The binder covers a mostly helical surface of FliS, the flagellar secretion chaperone of Chitinilyticum piscinae. Leucines, isoleucines and aromatic rings give this surface a hydrophobic character, with acidic and other polar side chains among them. The binder is a 63-residue miniprotein with two helices.

Target sequence: MINKKAMAAYGAQSLDADVAAASPHRLIILLYDGAIQSVTLARMFMENGSIAEKGAAISKAIAIIEDGLRLSLDRETGGELADNLDALYEYMSHVLLEANLHNRLDSLDQILILLKDLREAWESIPFDARHQSSAQVEAIQHGRV

Starting binder: DPADNARVLEAARNVEEGIIDLYKRAREEEEEGGEEDEEEEEEVEELEERKERFLARLEAALA

This is the structural model for those sequences.
């Protein structure tokens, strides 16, 4: 049963290892998952009246969207897709800020619809065989350099 | 705001269409050896259906 202790240690480091070894497509999915989790937590905290935890969860979601997803876009080589993603990410950040200020559960639900469906669309792109040279994936990868 | 909703829906549609186009390009590179595209065509149809369902849900949520 040595593997259970190794798996716990791997789990504690898995995000860093995933970032270091992950393809650009995998990194996008991980960022979407992180944002979805943070907005989901914010929704629960808002329902429970846990103001500080709600604010922290929304701030983390905004940071993932702005610093992870939006800043990684290569608007020069990504074309219209990168431009439209930038517009959606800007919209999401604005709505999250407003939802935090005004406790708007329906706004958080709108953001979850956007994030979940975009994640599913990205996940549908074939990942295997080193053929992840999509314009969006390369745009995100190059924007981080 | 109805004008902002229209811009968000347009951006969302354009993103979904762009992602489907990326899927098609990725499949074409894998199948440059003169392959059948029947399976790809079914997957594209599923992606288009998901796109339309998503846009309908988003439009309803924005209303």
């Amino acid at each position: 049963m040595i593997n259970k202790k190794a798996m716990a240690a791997y789990g504690a480091q898995s995000l860093d290892a995933d970032v270091a070894a992950a393809s650009p497509h995998r990194l996008i999915i991980l960022l979407y998952d992180g944002a979805i989790q943070s907005v989901t937590l914010a929704r629960m905290f808002m329902e429970n009246g846990s103001i500080a935890e709600k604010g922290a969860a929304i701030s983390k979601a905004i940071a993932i969207i702005e610093d992870g997803l939006r800043l990684s876009l290569d608007r020069e080589t990504g074309g219209e897709l990168a431009d439209n993603l930038d517009a959606l990410y800007e919209y999401m950040s604005h709505v999250l800020l407003e939802a935090n200020l005004h406790n708007r559960l329906d706004s958080l639900d709108q953001i979850l619809i956007l994030l979940k469906d975009l994640r599913e669309a990205w996940e549908s792109i074939p990942f295997d065989a080193r053929h992840q040279s999509s314009a969006q994936v390369e745009a995100i990868q190059h924007g981080r350099v | 705001d109805p004008a902002d909703n229209a811009r968000v829906l347009e951006a969302a549609r354009n993103v979904e269409e762009g992602i489907i186009d990326l899927y098609k390009r990725a499949r074409e590179e894998e199948e440059e050896g003169g392959e059948e595209d029947e399976e790809e065509e079914e997957e594209v149809e599923e992606l288009e259906e998901r796109k339309e369902r998503f846009l309908a849900r988003l439009e309803a949520a924005l209303a």

All structures and changes in binding described here are computational predictions, not experimental observations. Each round makes one or more replacements in the reference, the best design so far, and is compared with it.

## Round 1: Arg50Asn

Arg50, on the binder's second helix, forms a salt bridge with the target's Glu120. What happens with Arg50Asn?

The design ranks worse, and the start remains the reference. No reliable binding pose emerges, but short, neutral asparagine probably cannot stand in for arginine's reach and charge.

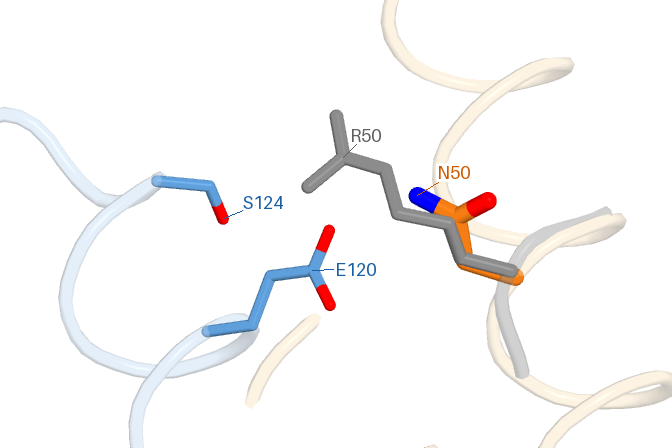
Arg50Asn near the target's Glu120 and Ser124, with the old side chain gray, the new one orange and target residues blue. Each close-up shows one of several predicted models, with close polar atoms joined by dashes; the description keeps to bonds found in a majority of the models.

## Round 2: Arg57Lys and Leu58Ile

Farther along that helix, Arg57 grazes the target's Ile113 and Asp117, while Leu58 rests on its Leu114. How do Arg57Lys and Leu58Ile fare together?

They rank worse and are dropped. The binder's placement is uncertain. Since charge and hydrophobicity are preserved, side-chain shape may matter, though neither replacement can be singled out.

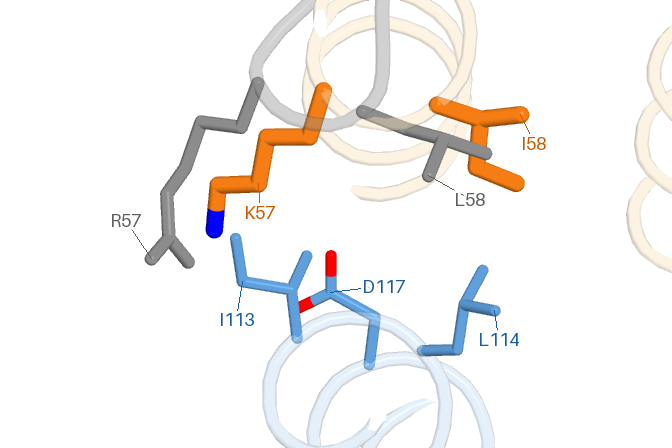
Arg57Lys and Leu58Ile with the target's Ile113, Leu114 and Asp117.

## Round 3: Arg50His

What if Arg50His puts a polar ring in place of the arginine that pairs with the target's Glu120?

This also ranks worse, so arginine stays. There is no dependable pose to inspect, but histidine is shorter and mostly uncharged at neutral pH, which likely makes it a poorer partner for glutamate.

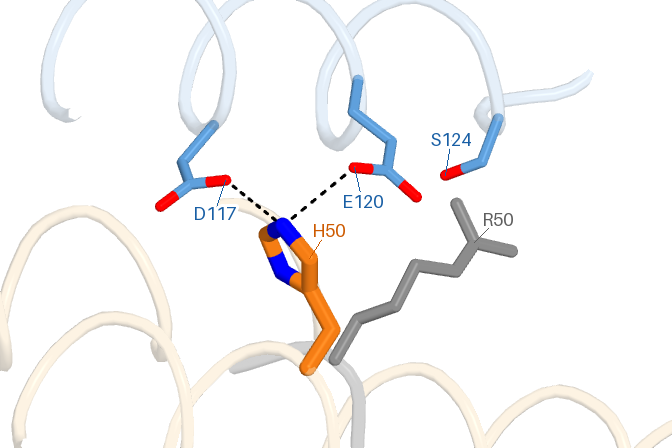
Arg50His beside the target's Asp117, Glu120 and Ser124.

## Round 4: Pro2Ala and Glu16Met

On the binder's first helix, Pro2 has no lasting target contact, and Glu16 only brushes the target's Asp117, Leu118 and Ala121. What do Pro2Ala and Glu16Met do?

The pair ranks about the same and is not kept. Ala2 stays free, Met16 settles on the target's Ala121, and the binder shifts. Some contacts appear, including binder Leu58 with target Tyr91, while others vanish, including binder Ala61's backbone hydrogen bond to target Gln110. Gains and losses may cancel.

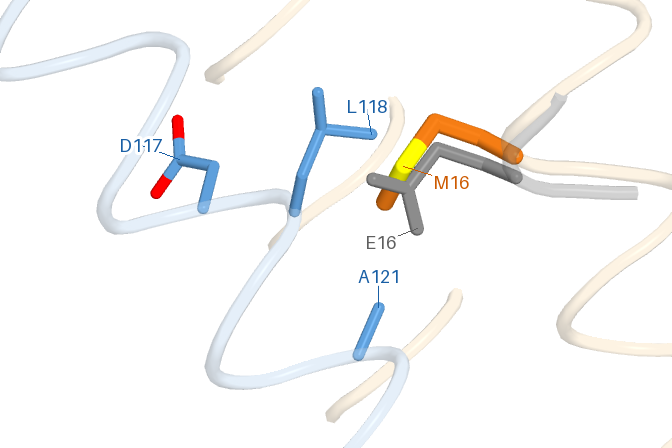
Glu16Met with the target's Asp117, Leu118 and Ala121.

## Round 5: Asn14Gln and Arg57Phe

The binder's Asn14 lies against the target's Asn84, and Arg57 skims the target's Ile113 and Asp117. Where do Asn14Gln and Arg57Phe leave the design?

It ranks worse, leaving the reference unchanged. Without a trustworthy pose, contacts cannot explain why. Either the longer amide or the exchange of a positive charge for a ring could be responsible.

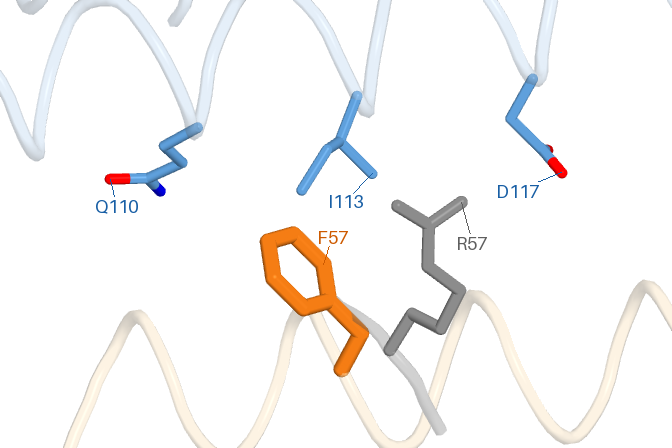
Arg57Phe near the target's Gln110, Ile113 and Asp117.

## Round 6: Ala26Val

Ala26, on the binder's first helix, sets its methyl group against the target's Pro126. How does the bulkier side chain of Ala26Val compare?

Valine ranks better, and this design becomes the reference. Val26 keeps the contact with the target's Pro126 and also reaches its Ile125. The branched side chain probably fills hydrophobic space that alanine leaves empty.

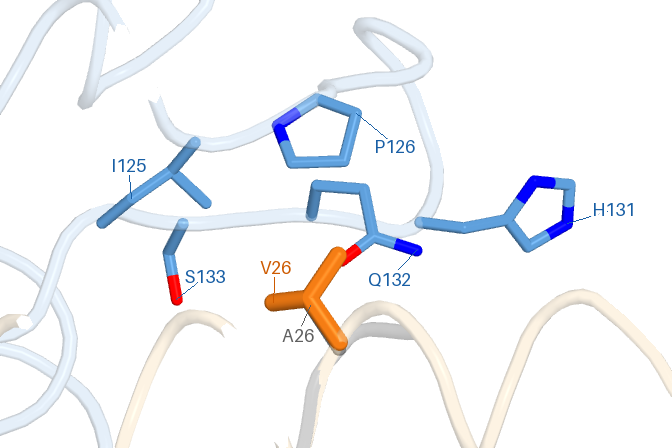
Ala26Val with the target's Ile125, Pro126 and His131.

## Round 7: Tyr23Phe and Arg50Phe

The binder's Tyr23 lies across the target's Ser124, Ile125 and Pro126. In this reference, Arg50 makes a hydrogen bond to the backbone of the target's Glu120. What follows from Tyr23Phe with Arg50Phe?

The result ranks far worse and is discarded. The binder cannot be placed with confidence. Phenylalanine cannot supply arginine's hydrogen bond, and the earlier rounds cast suspicion on position 50, but this round cannot separate the replacements.

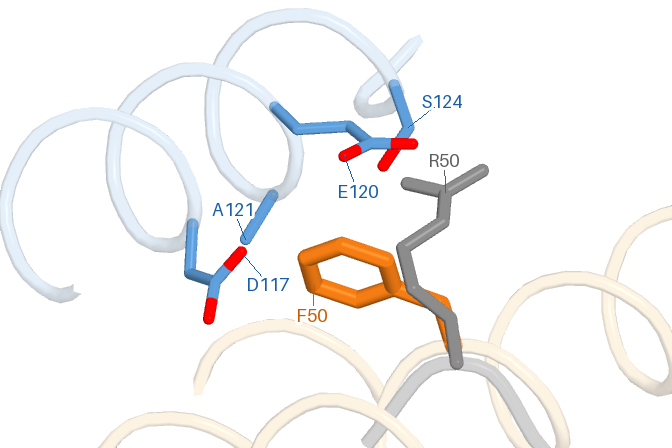
Arg50Phe among the target's Asp117, Glu120, Ala121 and Ser124.

## Round 8: Ala11Leu and Glu30Gln

Far apart on the binder's first helix, Ala11 touches the target's Leu88 and Glu30 just reaches its Pro126. What is the effect of Ala11Leu and Glu30Gln?

The design ranks far better, and both are carried forward. Leu11 spreads over the target's Asn84, Ala87 and Leu88, while Gln30 forms a hydrogen bond to the backbone of its Pro126. Binder Leu62 also meets target Gln110, though the binder's Ala12, Asn14 and Val15 give up some packing.

Leucine offers more hydrophobic surface than alanine, and glutamine can donate a hydrogen bond to a backbone carbonyl, which charged glutamate cannot. Either or both may account for the gain.

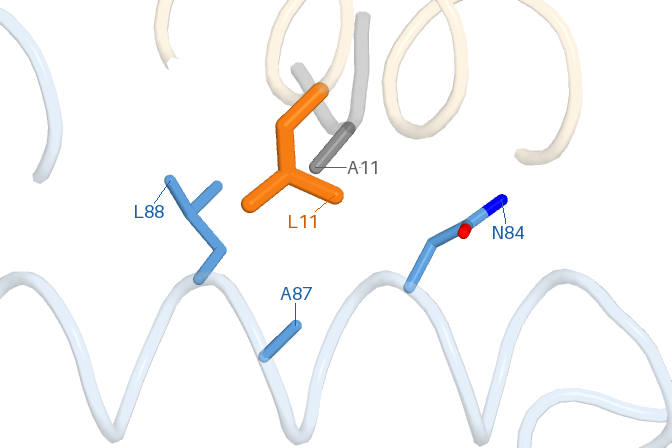
Ala11Leu with the target's Asn84, Ala87 and Leu88.

## Round 9: Asp1Ser and Tyr23Phe

Asp1, at the binder's tip, has no steady partner, while Tyr23 covers the target's Ser124, Ile125 and Pro126. How does the design respond to Asp1Ser and Tyr23Phe?

It ranks better and takes over as the reference. Ser1 remains unengaged, Phe23 touches the target's Ser124 and Pro126, and binder Val26 loses a contact with target Phe127. These contacts do not explain the gain. Still, the tyrosine hydroxyl appears dispensable, which points further toward Arg50Phe as the trouble in round 7.

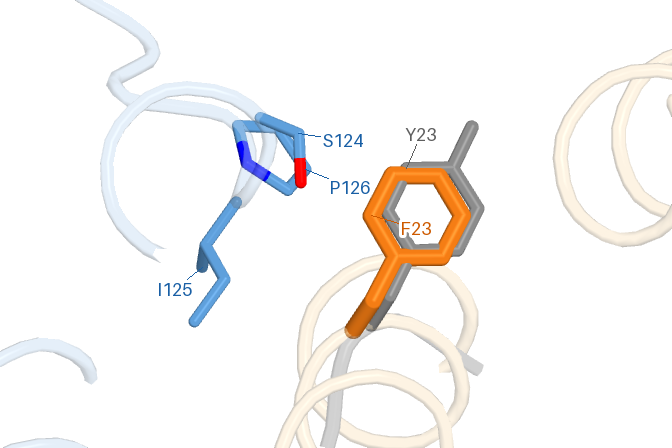
Tyr23Phe beside the target's Ser124, Ile125 and Pro126.

## Round 10: Gln30Glu and Arg50His

The binder's Gln30 rests on the target's Pro126 and hydrogen-bonds to its backbone, while Arg50 has its salt bridge to the target's Glu120. What comes of Gln30Glu with Arg50His?

This combination ranks worse, so neither is adopted. Glu30 only grazes the target's Pro126 and His131. His50 leans on the target's Asp117 and hydrogen-bonds to its Glu120. Both the backbone hydrogen bond and the salt bridge are gone, and either loss could matter.

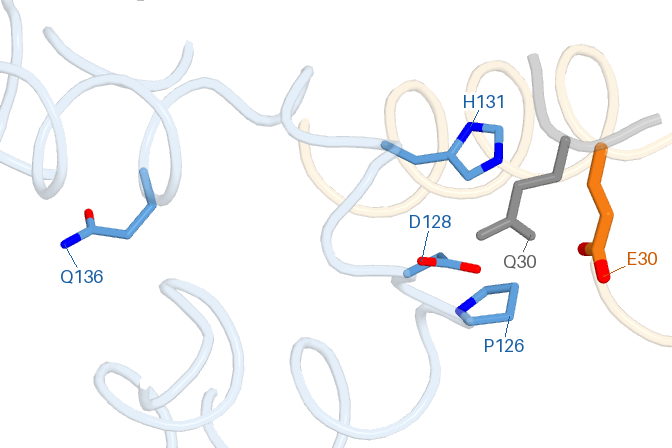
Gln30Glu with the target's Pro126, Asp128, His131 and Gln136.

## Round 11: Glu10Arg and Glu40Ile

Neither Glu10 on the binder's first helix nor Glu40 on its second consistently touches the target. How do Glu10Arg and Glu40Ile affect the ranking?

The design ranks better, and both join the reference. Neither new side chain engages the target, although the binder's Asn14 and Val26 regain contact with the target's Asn84 and Phe127, respectively. The cause is unclear. One possibility is that making this very acidic binder less negative eases its approach to a site with acidic residues of its own.

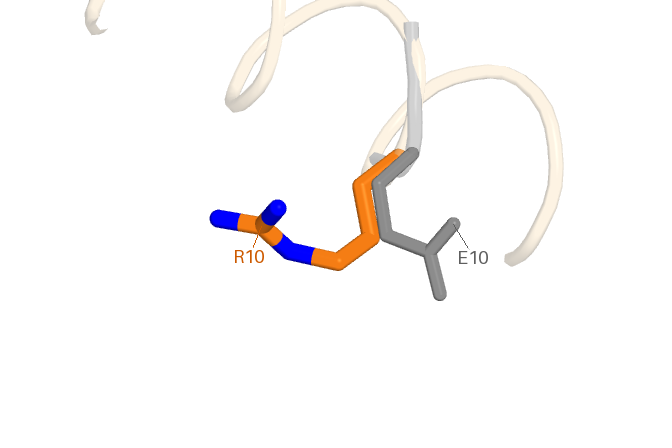
Glu10Arg, with no target residue near enough to be drawn.

## Round 12: Glu16Met and Ala63Gln

The binder's Glu16 now sits near the target's Asp117, another negative charge, and the terminal Ala63 has no regular target contact. What changes with Glu16Met and Ala63Gln?

The variant ranks roughly level, and the reference stands. Met16 meets the target's Ala121, while Gln63 finds no partner. Binder Glu29 gains a hydrogen bond to target Ser133, but binder Ile19 parts from target Leu81, perhaps offsetting any relief from repulsion.

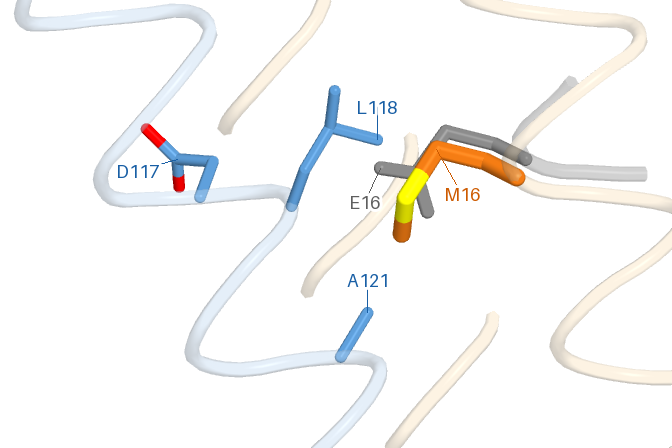
Glu16Met near the target's Asp117, Leu118 and Ala121.

## Round 13: Glu16Met

What does Glu16Met do alone, as it removes the negative charge beside the target's Asp117?

It ranks much the same and is left behind. Met16 again lies on the target's Ala121, and binder Ile19 again loses target Leu81. The binder's Leu22, Val26 and Glu29 pick up contacts toward the target's C-terminus. With the replacement isolated, methionine seems to offer no net advantage here.

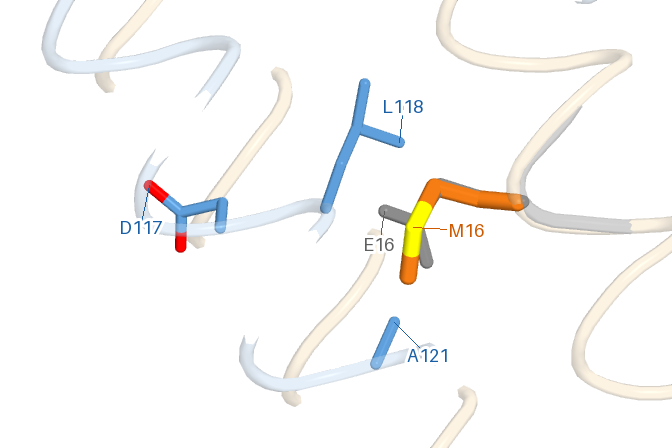
Glu16Met shown with the target's Asp117, Leu118 and Ala121.

## Round 14: Gly33Val and Arg50Phe

Gly33, in the binder's loop, makes no stable target contact, while Arg50 pairs with the target's Glu120. How do Gly33Val and Arg50Phe turn out?

Together they rank worse and are set aside. Val33 stays clear of the target, and Phe50 lies against its Asp117 and Glu120. A nonpolar ring between acidic side chains is probably a poor trade for a salt bridge, though losing a flexible loop glycine could also contribute.

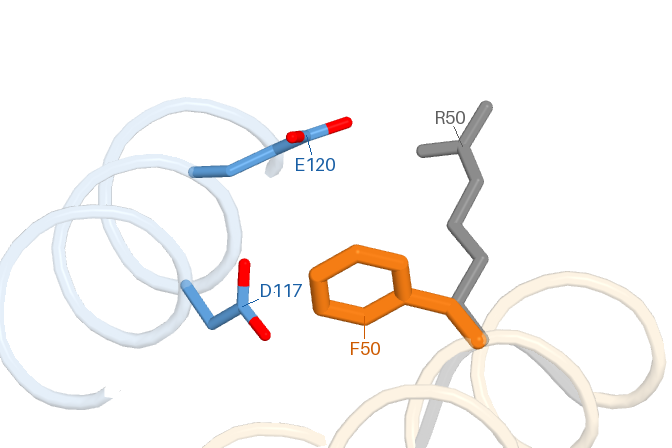
Arg50Phe beside the target's Asp117 and Glu120.

## Round 15: Glu16Asn

The binder's Glu16 still neighbors the like-charged Asp117 of the target. What if Glu16Asn puts a neutral amide there?

The design ranks about even, so glutamate remains. Asn16 hydrogen-bonds to the target's Asp117, but the binder's Asn14, Val15 and Val26 lose some packing. Those losses, or asparagine's weak preference for helices, may balance the new bond.

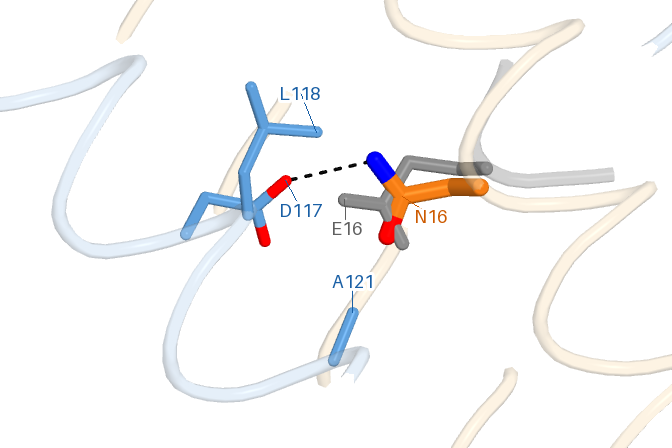
Glu16Asn with the target's Asp117, Leu118 and Ala121.

## Round 16: Asp4Glu and Lys24Arg

Asp4 and Lys24, on the binder's first helix, have no persistent target contacts. What results from Asp4Glu and Lys24Arg, which preserve both charges?

They rank about the same as the reference and are not retained. Glu4 reaches the target's Tyr91, Arg24 stays free, and binder Asn14 slips from target Asn84. This exchange of contacts appears to count for little.

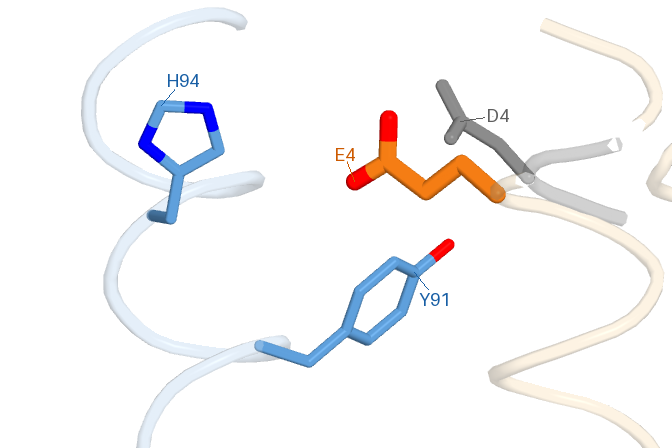
Asp4Glu near the target's Tyr91 and His94.

## What the predictions favor

The best design is the reference from round 11, which ranks far better than the start and has a confidently predicted interface. It carries Asp1Ser, Glu10Arg, Ala11Leu, Tyr23Phe, Ala26Val, Glu30Gln and Glu40Ile.

Final binder: SPADNARVLRLARNVEEGIIDLFKRVREEQEEGGEEDEEIEEEVEELEERKERFLARLEAALA

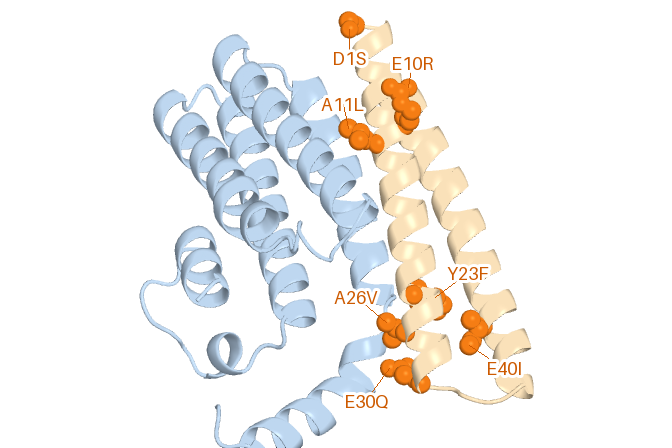
The whole final complex, with the target pale blue, the binder pale orange and side chains that differ from the start as orange spheres.

The predictions favor a hydrophobic stripe along the binder's first helix. Val8, Leu11 and Val15 cover the target around Leu88 and Tyr91, Ile19 and Leu22 meet its Trp122 and Ile125, and Phe23 and Val26 gather at its Pro126. On the second helix, Phe54 and Leu58 cover the target's Ile113 and Leu114. Among the retained replacements, only valine at position 26 shows its benefit in isolation. Leucine at 11 and a hydrogen-bond donor at 30 are supported as a pair, and less negative charge away from the interface may also help.

Binder position 16 tolerates glutamate, methionine or asparagine without a clear preference. Position 50 appears to need a long, positive side chain facing the target's Glu120, since every design without that arginine ranks worse. The predictions therefore argue against asparagine, histidine or phenylalanine there and, more tentatively, against restoring glutamate at 30 or disturbing the binder's Arg57 and Leu58.